The target is a DUF1292 domain-containing protein, or possibly one domain of it: MQITTASLIVNPCDDEYDDMALLCCHSEDGELFSLTRFPDENEVEITIRDDKTHTVSSLKVTFSAERLLVEIDPADGNELDGHKVFEIHHSTSADELRDVEETLQIILENVGTYVSEIA

The starting binder is a nanobody of 118 residues: QVQLQESGGGLVQAGGSLRLSCAASGSSFWIMPAGWYRQAPGKEREFVAAITLGGTTRYADSVKGRFTISRDNAKNTVYLQMNSLKPEDTAVYYCAVLVLIEGLTTYWGQGTQVTVSS

The two are predicted to dock like this:
């Protein structure tokens, strides 16, 4: 699945929602993608198009200045319209990339693999 | 702009039930997580329940097993079903929704009074 977005939008810890960590974006066509994590849980919630949601207990996320790549187990992809890979092309401003990276590290703690390509 | 309308509060006897509703209206937005908070006179506002876009729920220990948060994304409405109410649940209840438009903004409802008499 490929999405083009102007910016990745993050909230690393939202006290108002029981310390939830969130990464989200939408395409110009209004397609939604999000990753949600509660730090004391062992799963990441993935939502696509605002109507398909599945929680995964393992994923790999690769992040660069131009791309976010999310890879999940094939079995989990069956619940997300058969998608095993989500490729988000983004234009997030350079001064926000650190915040995105920090939020991803929180989302993936003890659940997934984070690969930074920012350097 | 997003506007929230809360309803469903009132006076109820201990052991009774109430259902709170929080309906969001506006143009071109997504509700990400949503939640309920409460504030009794002279106390700090406290977390009650939260629900993600996908339906994952969280509860304060004091309400687990008695309260149920839910949402209807087609109606942009969040609910709190409150069962087995106790006098200690007396408070003004606020909904809070994290809304995605260009960025993320939390909108708060006006508050609805819940009073539980013995």
């Amino acid at each position: 699945m490929q999405i083009t977005t102007a910016s990745l939008i993050v909230n690393p810890c939202d006290d108002e929602y029981d310390d939830m960590a969130l990464l989200c974006c939408h395409s110009e066509d209004g397609e939604l993608f999000s990753l949600t994590r509660f730090p004391d849980e062992n799963e990441v919630e993935i939502t696509i198009r605002d109507d398909k949601t599945h929680t995964v207990s393992s994923l790999k996320v690769t992040f660069s200045a131009e791309r976010l790549l999310v890879e999940i187990d094939p079995a989990d992809g069956n619940e997300l319209d058969g998608h095993k890979v989500f490729e988000i092309h983004h234009s997030t401003s350079a001064d926000e990339l650190r915040d995105v990276e920090e939020t991803l590290q929180i989302i993936l703690e003890n659940v997934g693999t984070y690969v930074s390509e920012i350097a | 702009q997003v506007q929230l309308q809360e309803s469903g509060g009132g006076l109820v006897q201990a052991g009774g039930s109430l259902r709170l509703s929080c309906a969001a209206s506006g143009s071109s937005f997504w509700i990400m997580p949503a939640g309920w908070y409460r504030q009794a006179p002279g106390k700090e506002r406290e977390f009650v329940a939260a629900i993600t876009l996908g339906g994952t729920t969280r509860y304060a220990d004091s309400v687990k097993g008695r309260f149920t948060i839910s949402r209807d994304n087609a109606k942009n409405t969040v609910y709190l079903q409150m069962n087995s109410l106790k006098p200690e649940d007396t408070a003004v209840y606020y909904c809070a929704v994290l809304v995605l438009i260009e960025g993320l903004t939390t909108y708060w409802g006006q508050g609805t009074q819940v009073t539980v008499s013995s």

The site spans target strands bearing L22, C24, H26, L32 and E45, and loops bearing Y17, F38 and the acidic D14, E16, D18, D40, E41 and D50. The binder meets it with its CDR loops and some framework residues. Numbering is sequential along each chain, not by an antibody scheme.

All structures and binding effects here are computed, and only experiments could confirm them. Each mutant is compared with the parent sequence, the best design up to that point.

## Position 101 in CDR3

Binder I101 hydrogen-bonds to target H26 through its backbone, so what does I101R do? It is predicted to strengthen binding, and the edit is kept. R101 makes the same backbone bond, while binder T106 loses its hydrogen bond to target E16. The contacts do not explain the gain, though a positive charge may suit so acidic a target.

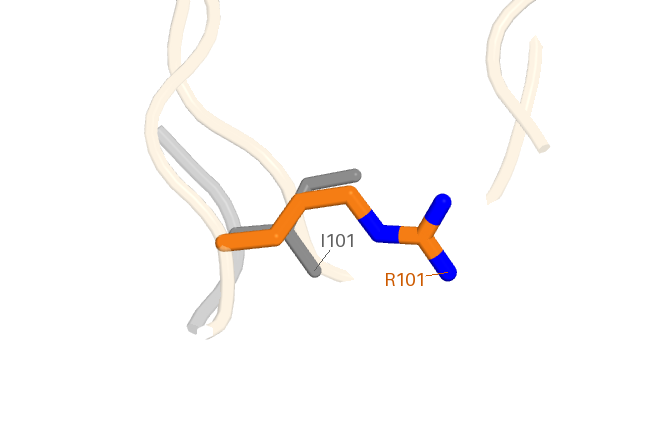
I101R, with no target residue near enough to draw; close-ups show old side chains in gray, new ones in orange and target residues in blue. Only one of the repeated predictions is pictured each time, with dashes for its possible hydrogen bonds; the text counts only contacts that most of the models share.

## Position 106 in CDR3

Binder T106 now has no steady partner, so how does T106N fare? It scores above the parent sequence and is carried forward. N106 hydrogen-bonds to target Y17, probably because its amide reaches a partner that threonine misses.

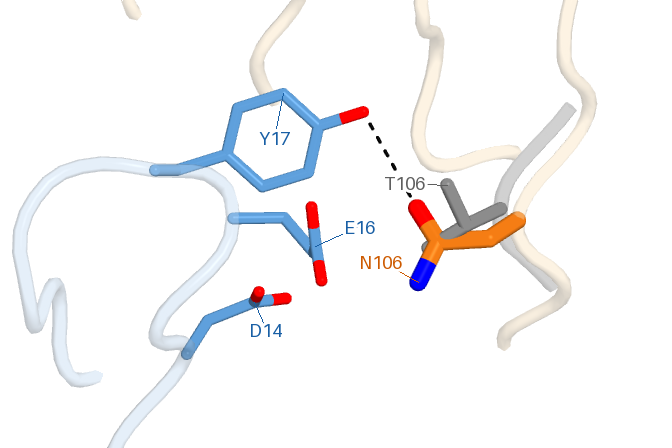
T106N with target D14, E16 and Y17.

## Positions 32 and 50

In CDR1, binder M32 rests against target L22 and C24, and in CDR2, A50 grazes target Y17. What follows from M32I with A50D? The mutant scores far below the parent sequence and has no reliable modelled pose. An acid beside the target's acidic loop is a plausible cause, but this pair cannot separate the edits.

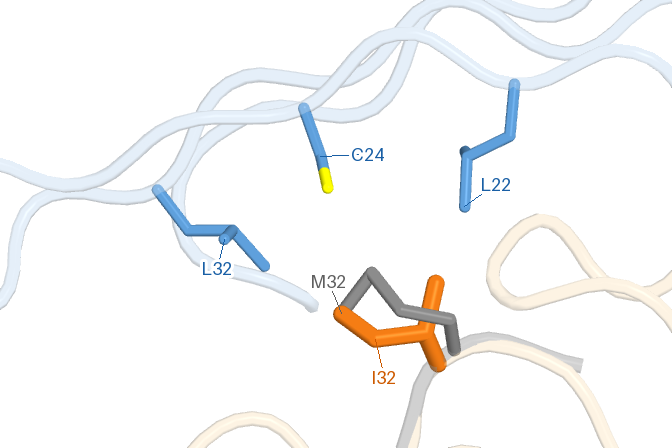
M32I, overlaid on the parent's pose, with target L22, C24 and L32.

## Position 98 in CDR3

Binder L98 lies against target Y17 and bonds to it through the backbone. What happens with L98R? The edit is predicted to weaken binding. R98 still touches Y17 and forms salt bridges with target D14 and E16, but the backbone bond is gone. The exposed charge pairs apparently fail to repay that loss.

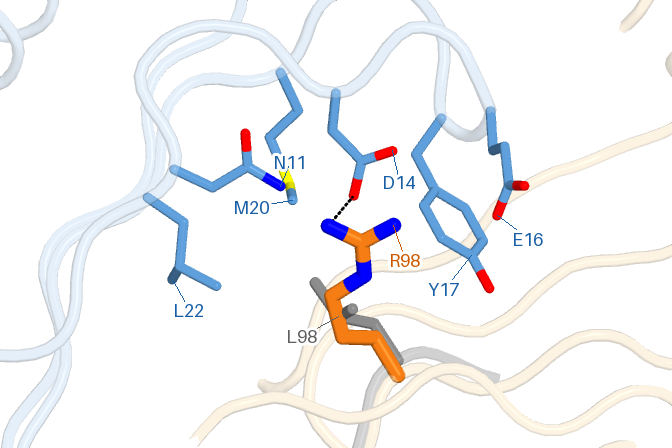
L98R with target D14, E16, Y17 and their neighbors.

## Positions 58 and 98

In CDR2, binder R58 contacts target F38 and forms salt bridges with D18, D40 and E41, while binder L98 holds target Y17. How does R58I with L98W compare? It is predicted to weaken binding greatly, and no dependable pose emerges. Isoleucine cannot make salt bridges and tryptophan may crowd Y17, so either edit could be responsible.

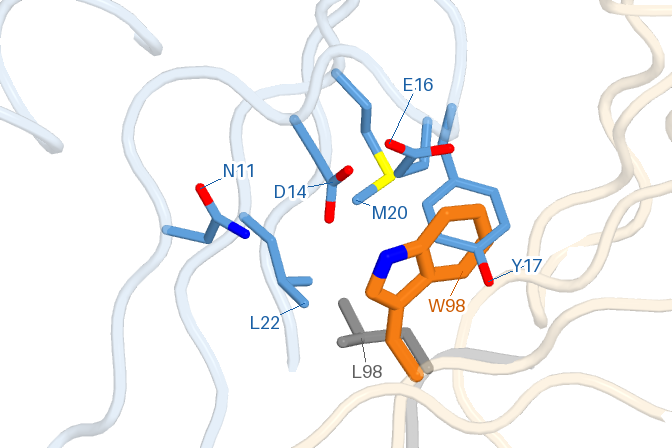
L98W, overlaid on the parent's pose, with target Y17, M20, L22 and their neighbors.

## Position 100 in CDR3

Binder L100 covers target I9, C24 and H26, so what comes of L100P? It scores far below the parent sequence. P100 touches H26 and makes a backbone bond to it, but leaves I9 and C24, and binder R101 loses its own bond to H26. The short, rigid proline probably uncovers this nonpolar patch and reshapes the loop.

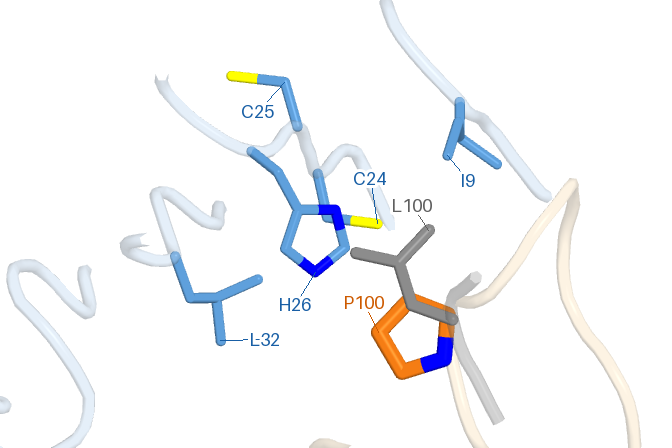
L100P with target I9, C24, H26 and their neighbors.

## Positions 32 and 53

Binder M32 touches target L22 and C24, and L53 in CDR2 touches target T47 and D50. What do M32I and L53I do together? The mutant scores about level with the parent sequence and is not kept. I32 trades C24 for target L32, and I53 retains the leucine's partners. Both positions seem to accept a similar hydrophobic residue, which points to A50D as the likelier problem earlier.

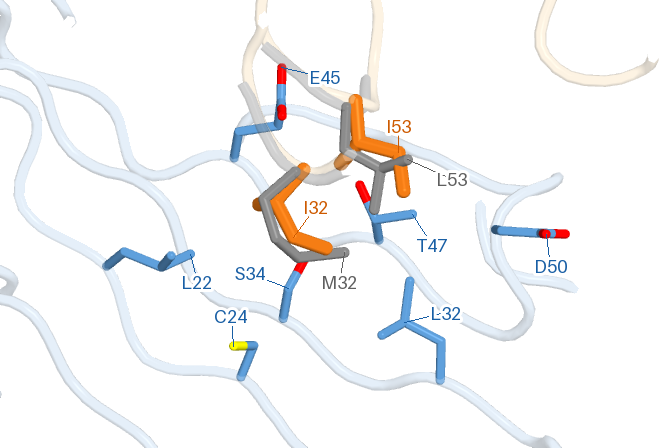
L53I and M32I with target L22, C24, L32, T47, D50 and their neighbors.

## Position 56 in CDR2

Binder T56 sits against target F38 and hydrogen-bonds to E45. What is the effect of T56K? Predicted binding is essentially unchanged, so threonine stays. K56 keeps F38 and forms salt bridges with target E41 and E43, but gives up E45. The exchange of polar partners appears to be an even one.

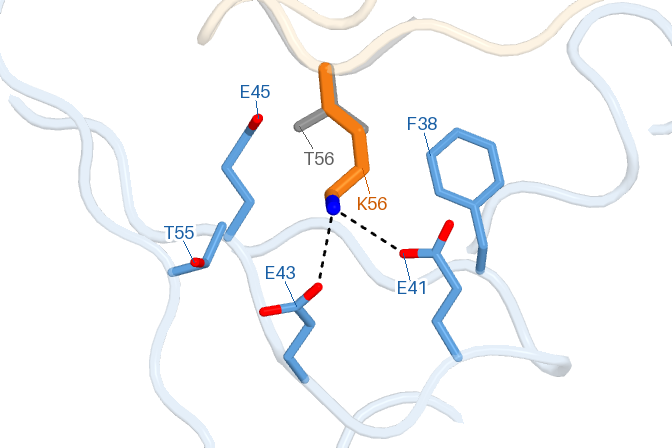
T56K with target F38, E41, E43, E45 and T55.

## Positions 32 and 106

Binder M32 meets target L22 and C24, and binder N106 bonds to target Y17. Where does M32W with N106F land? It scores far below the parent sequence. W32 finds no steady contact, while F106 lies against target E16 and Y17 without the hydrogen bond. Binder W30, L53 and G54 also lose contacts, suggesting that one or both rings displace the loops.

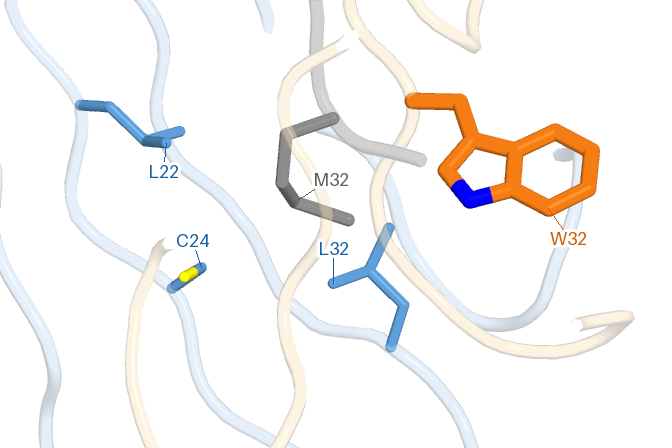
M32W with target L22, C24 and L32.

## Position 52 in CDR2

Binder T52 touches target T36 and F38 and hydrogen-bonds to E45. What does T52R bring? It is predicted to weaken binding sharply. Yet R52 contacts target M20 and F38, hydrogen-bonds to T36 and forms salt bridges with E41 and E45. These contacts do not explain the drop; perhaps a long, charged side chain is costly to bury where threonine fits.

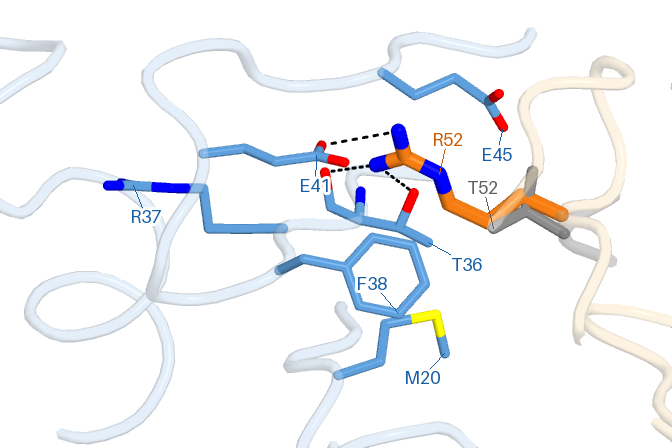
T52R with target M20, T36, F38, E41, E45 and neighboring R37.

## Another residue at 100

How does L100N change things, given that the binder's leucine covers target I9, C24 and H26? The mutant falls far below the parent sequence. N100 hydrogen-bonds to H26, but I9, C24 and the backbone bond from binder R101 are lost, as with proline. A polar bond seems a poor substitute for leucine's hydrophobic reach.

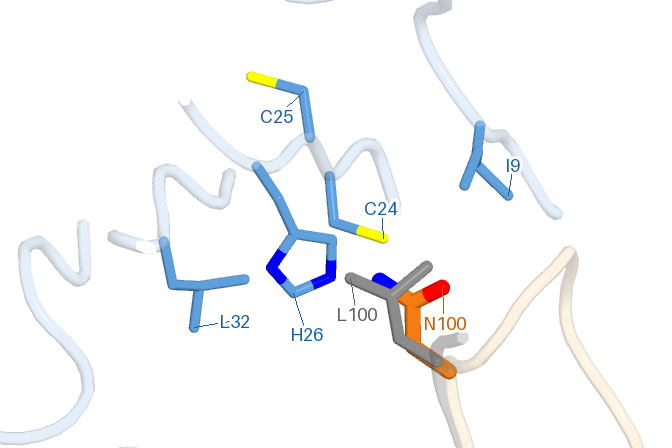
L100N with target I9, C24, H26 and their neighbors.

## Another residue at 106

Binder N106 hydrogen-bonds to target Y17, so what does N106Y do? It is predicted to weaken binding greatly. Y106 bonds to target N11 and D14 and lies against E16 and Y17. Meanwhile, binder L98 loses its hold on Y17, and R58 its salt bridge to target D18. The ring probably disrupts more than it adds, which may also apply to the earlier phenylalanine.

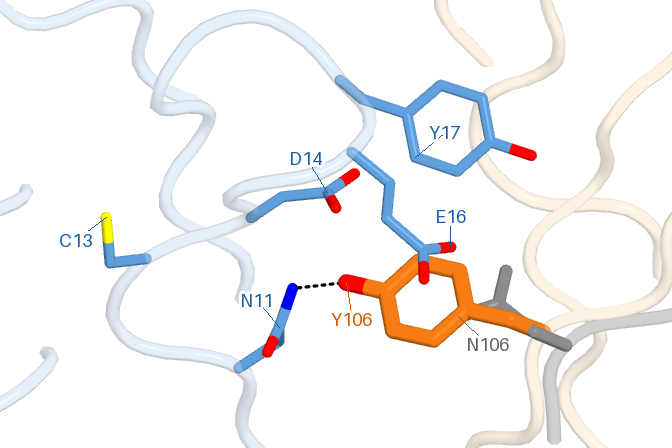
N106Y with target N11, D14, E16, Y17 and neighboring C13.

## Position 33 in CDR1

Binder P33 nestles against target Y17 and M20. What is the result of P33T? It scores below the parent sequence. T33 keeps M20 but loses Y17, and binder L100 slips off target I9. Proline's ring likely offers both a surface for the tyrosine and a steadier loop.

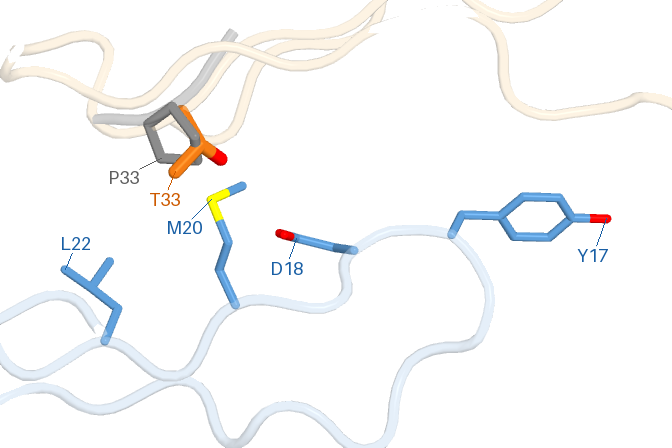
P33T with target Y17, D18, M20 and L22.

## Position 54 in CDR2

The backbone of binder G54 hydrogen-bonds to target E45, so how does G54T fare? It scores far below the parent sequence, with no trustworthy pose. Glycine may permit a backbone turn or a close approach that branched threonine cannot, though there is no firm structure to check this against.

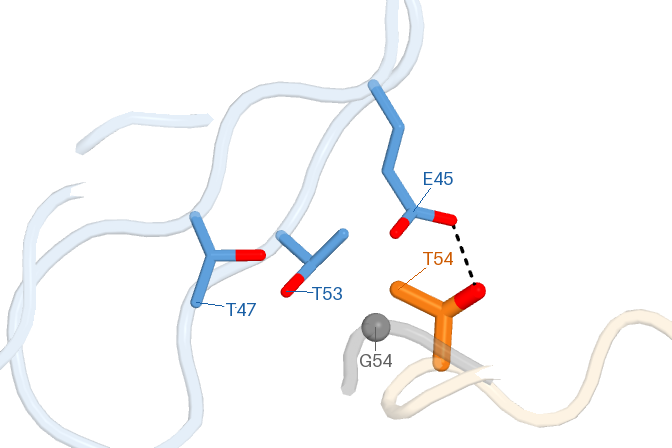
G54T with target E45, T47 and T53.

## Positions 53 and 106

Binder L53 touches target T47 and D50, and binder N106 bonds to target Y17. What happens when L53I joins N106Q? The pair is predicted to strengthen binding, and both edits are kept. I53 has the same partners as before, while Q106 both bonds to Y17 and packs against it. Binder A96 swaps its backbone bond to Y17 for packing. The longer amide may explain the gain, but neither edit is tested alone.

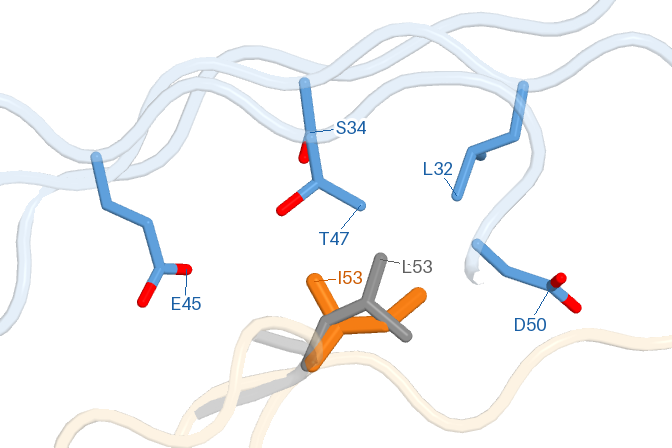
L53I with target T47, D50 and their neighbors.

## Positions 50 and 56

Binder A50 now packs against target Y17, while T56 touches target F38 and bonds to E45. What do A50G and T56I do together? They score below the parent sequence. G50 has no steady contact, and I56 leaves F38 to lie against target E45 and T55 without a hydrogen bond. Losing alanine's methyl, threonine's hydroxyl or both could account for this.

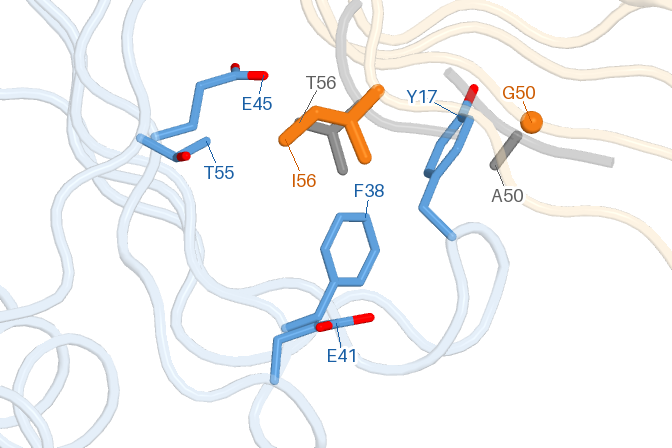
T56I and A50G with target Y17, F38, E41, E45 and T55.

## Position 102 in CDR3

Binder E102 only brushes target I9, so what does E102D do? It scores about the same as the parent sequence and is not adopted. D102 is just as marginal to the interface, so shortening the acid presumably matters little.

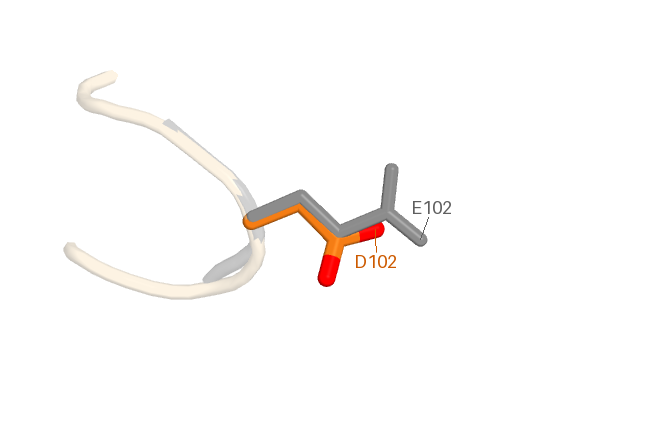
E102D, with no target residue near enough to draw.

## Position 56 revisited

Binder T56 still touches target F38 and bonds to E45. How does T56K fare in the current parent sequence? Predicted binding again holds level, and threonine stays. K56 once more exchanges E45 for salt bridges with target E41 and E43, and binder framework R45 gains one with target E16. Added charge pairs again seem to bring no net benefit.

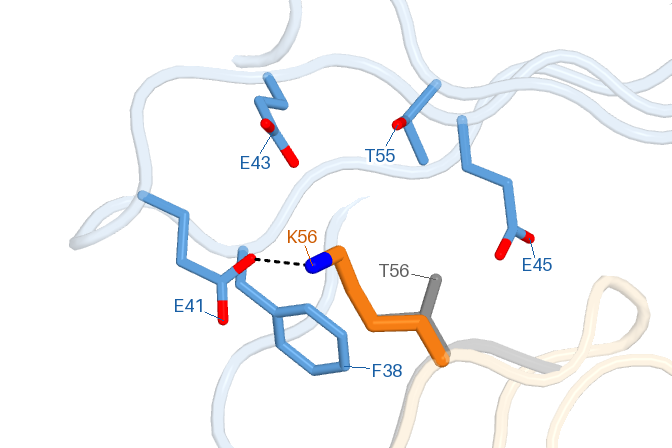
T56K with target F38, E41, E43, E45 and T55.

The best design overall carries L53I, I101R and T106Q, the last reached by way of asparagine. It scores far above the starting nanobody and has a confidently predicted interface: QVQLQESGGGLVQAGGSLRLSCAASGSSFWIMPAGWYRQAPGKEREFVAAITIGGTTRYADSVKGRFTISRDNAKNTVYLQMNSLKPEDTAVYYCAVLVLREGLTQYWGQGTQVTVSS

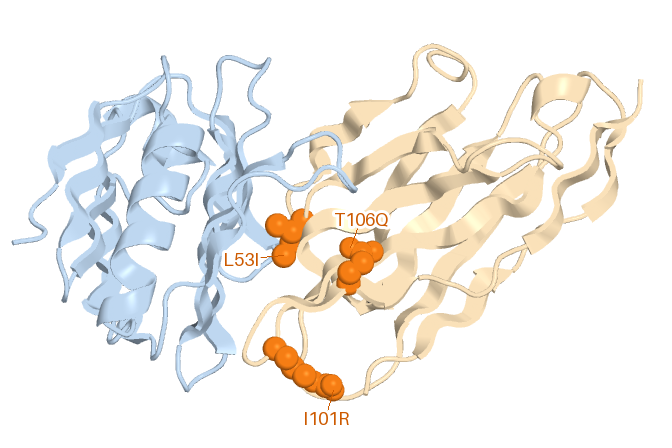
The final complex, with the target in pale blue, the binder in pale orange and side chains that differ from the start as orange spheres.

The predictions favor a binder that surrounds target Y17. Binder P33, A50, A96 and L98 pack against it, the backbones of V97 and L98 bond to it, and an amide at 106 adds a hydrogen bond. On the strands, they favor hydrophobic cover of target L22, C24 and H26, shared among binder M32, L100 and L104, with leucine preferred at 100. Arginine is favored at 101, for reasons the contacts leave unclear.

In CDR2, the predictions favor compact T52 and G54 beside target E45, leucine or isoleucine at 53, and threonine or lysine at 56. R58 pairs with the target's acidic residues in the final model, though it is never edited alone.

They disfavor arginine at 52 or 98, proline or asparagine at 100, threonine at 33 or 54, and tyrosine at 106. An acid at 50 and tryptophan at 32 are suspect, but appear only in paired edits. Although this target is acidic, extra salt bridges alone do not improve predicted binding, and preserving close packing and backbone bonds appears to matter more.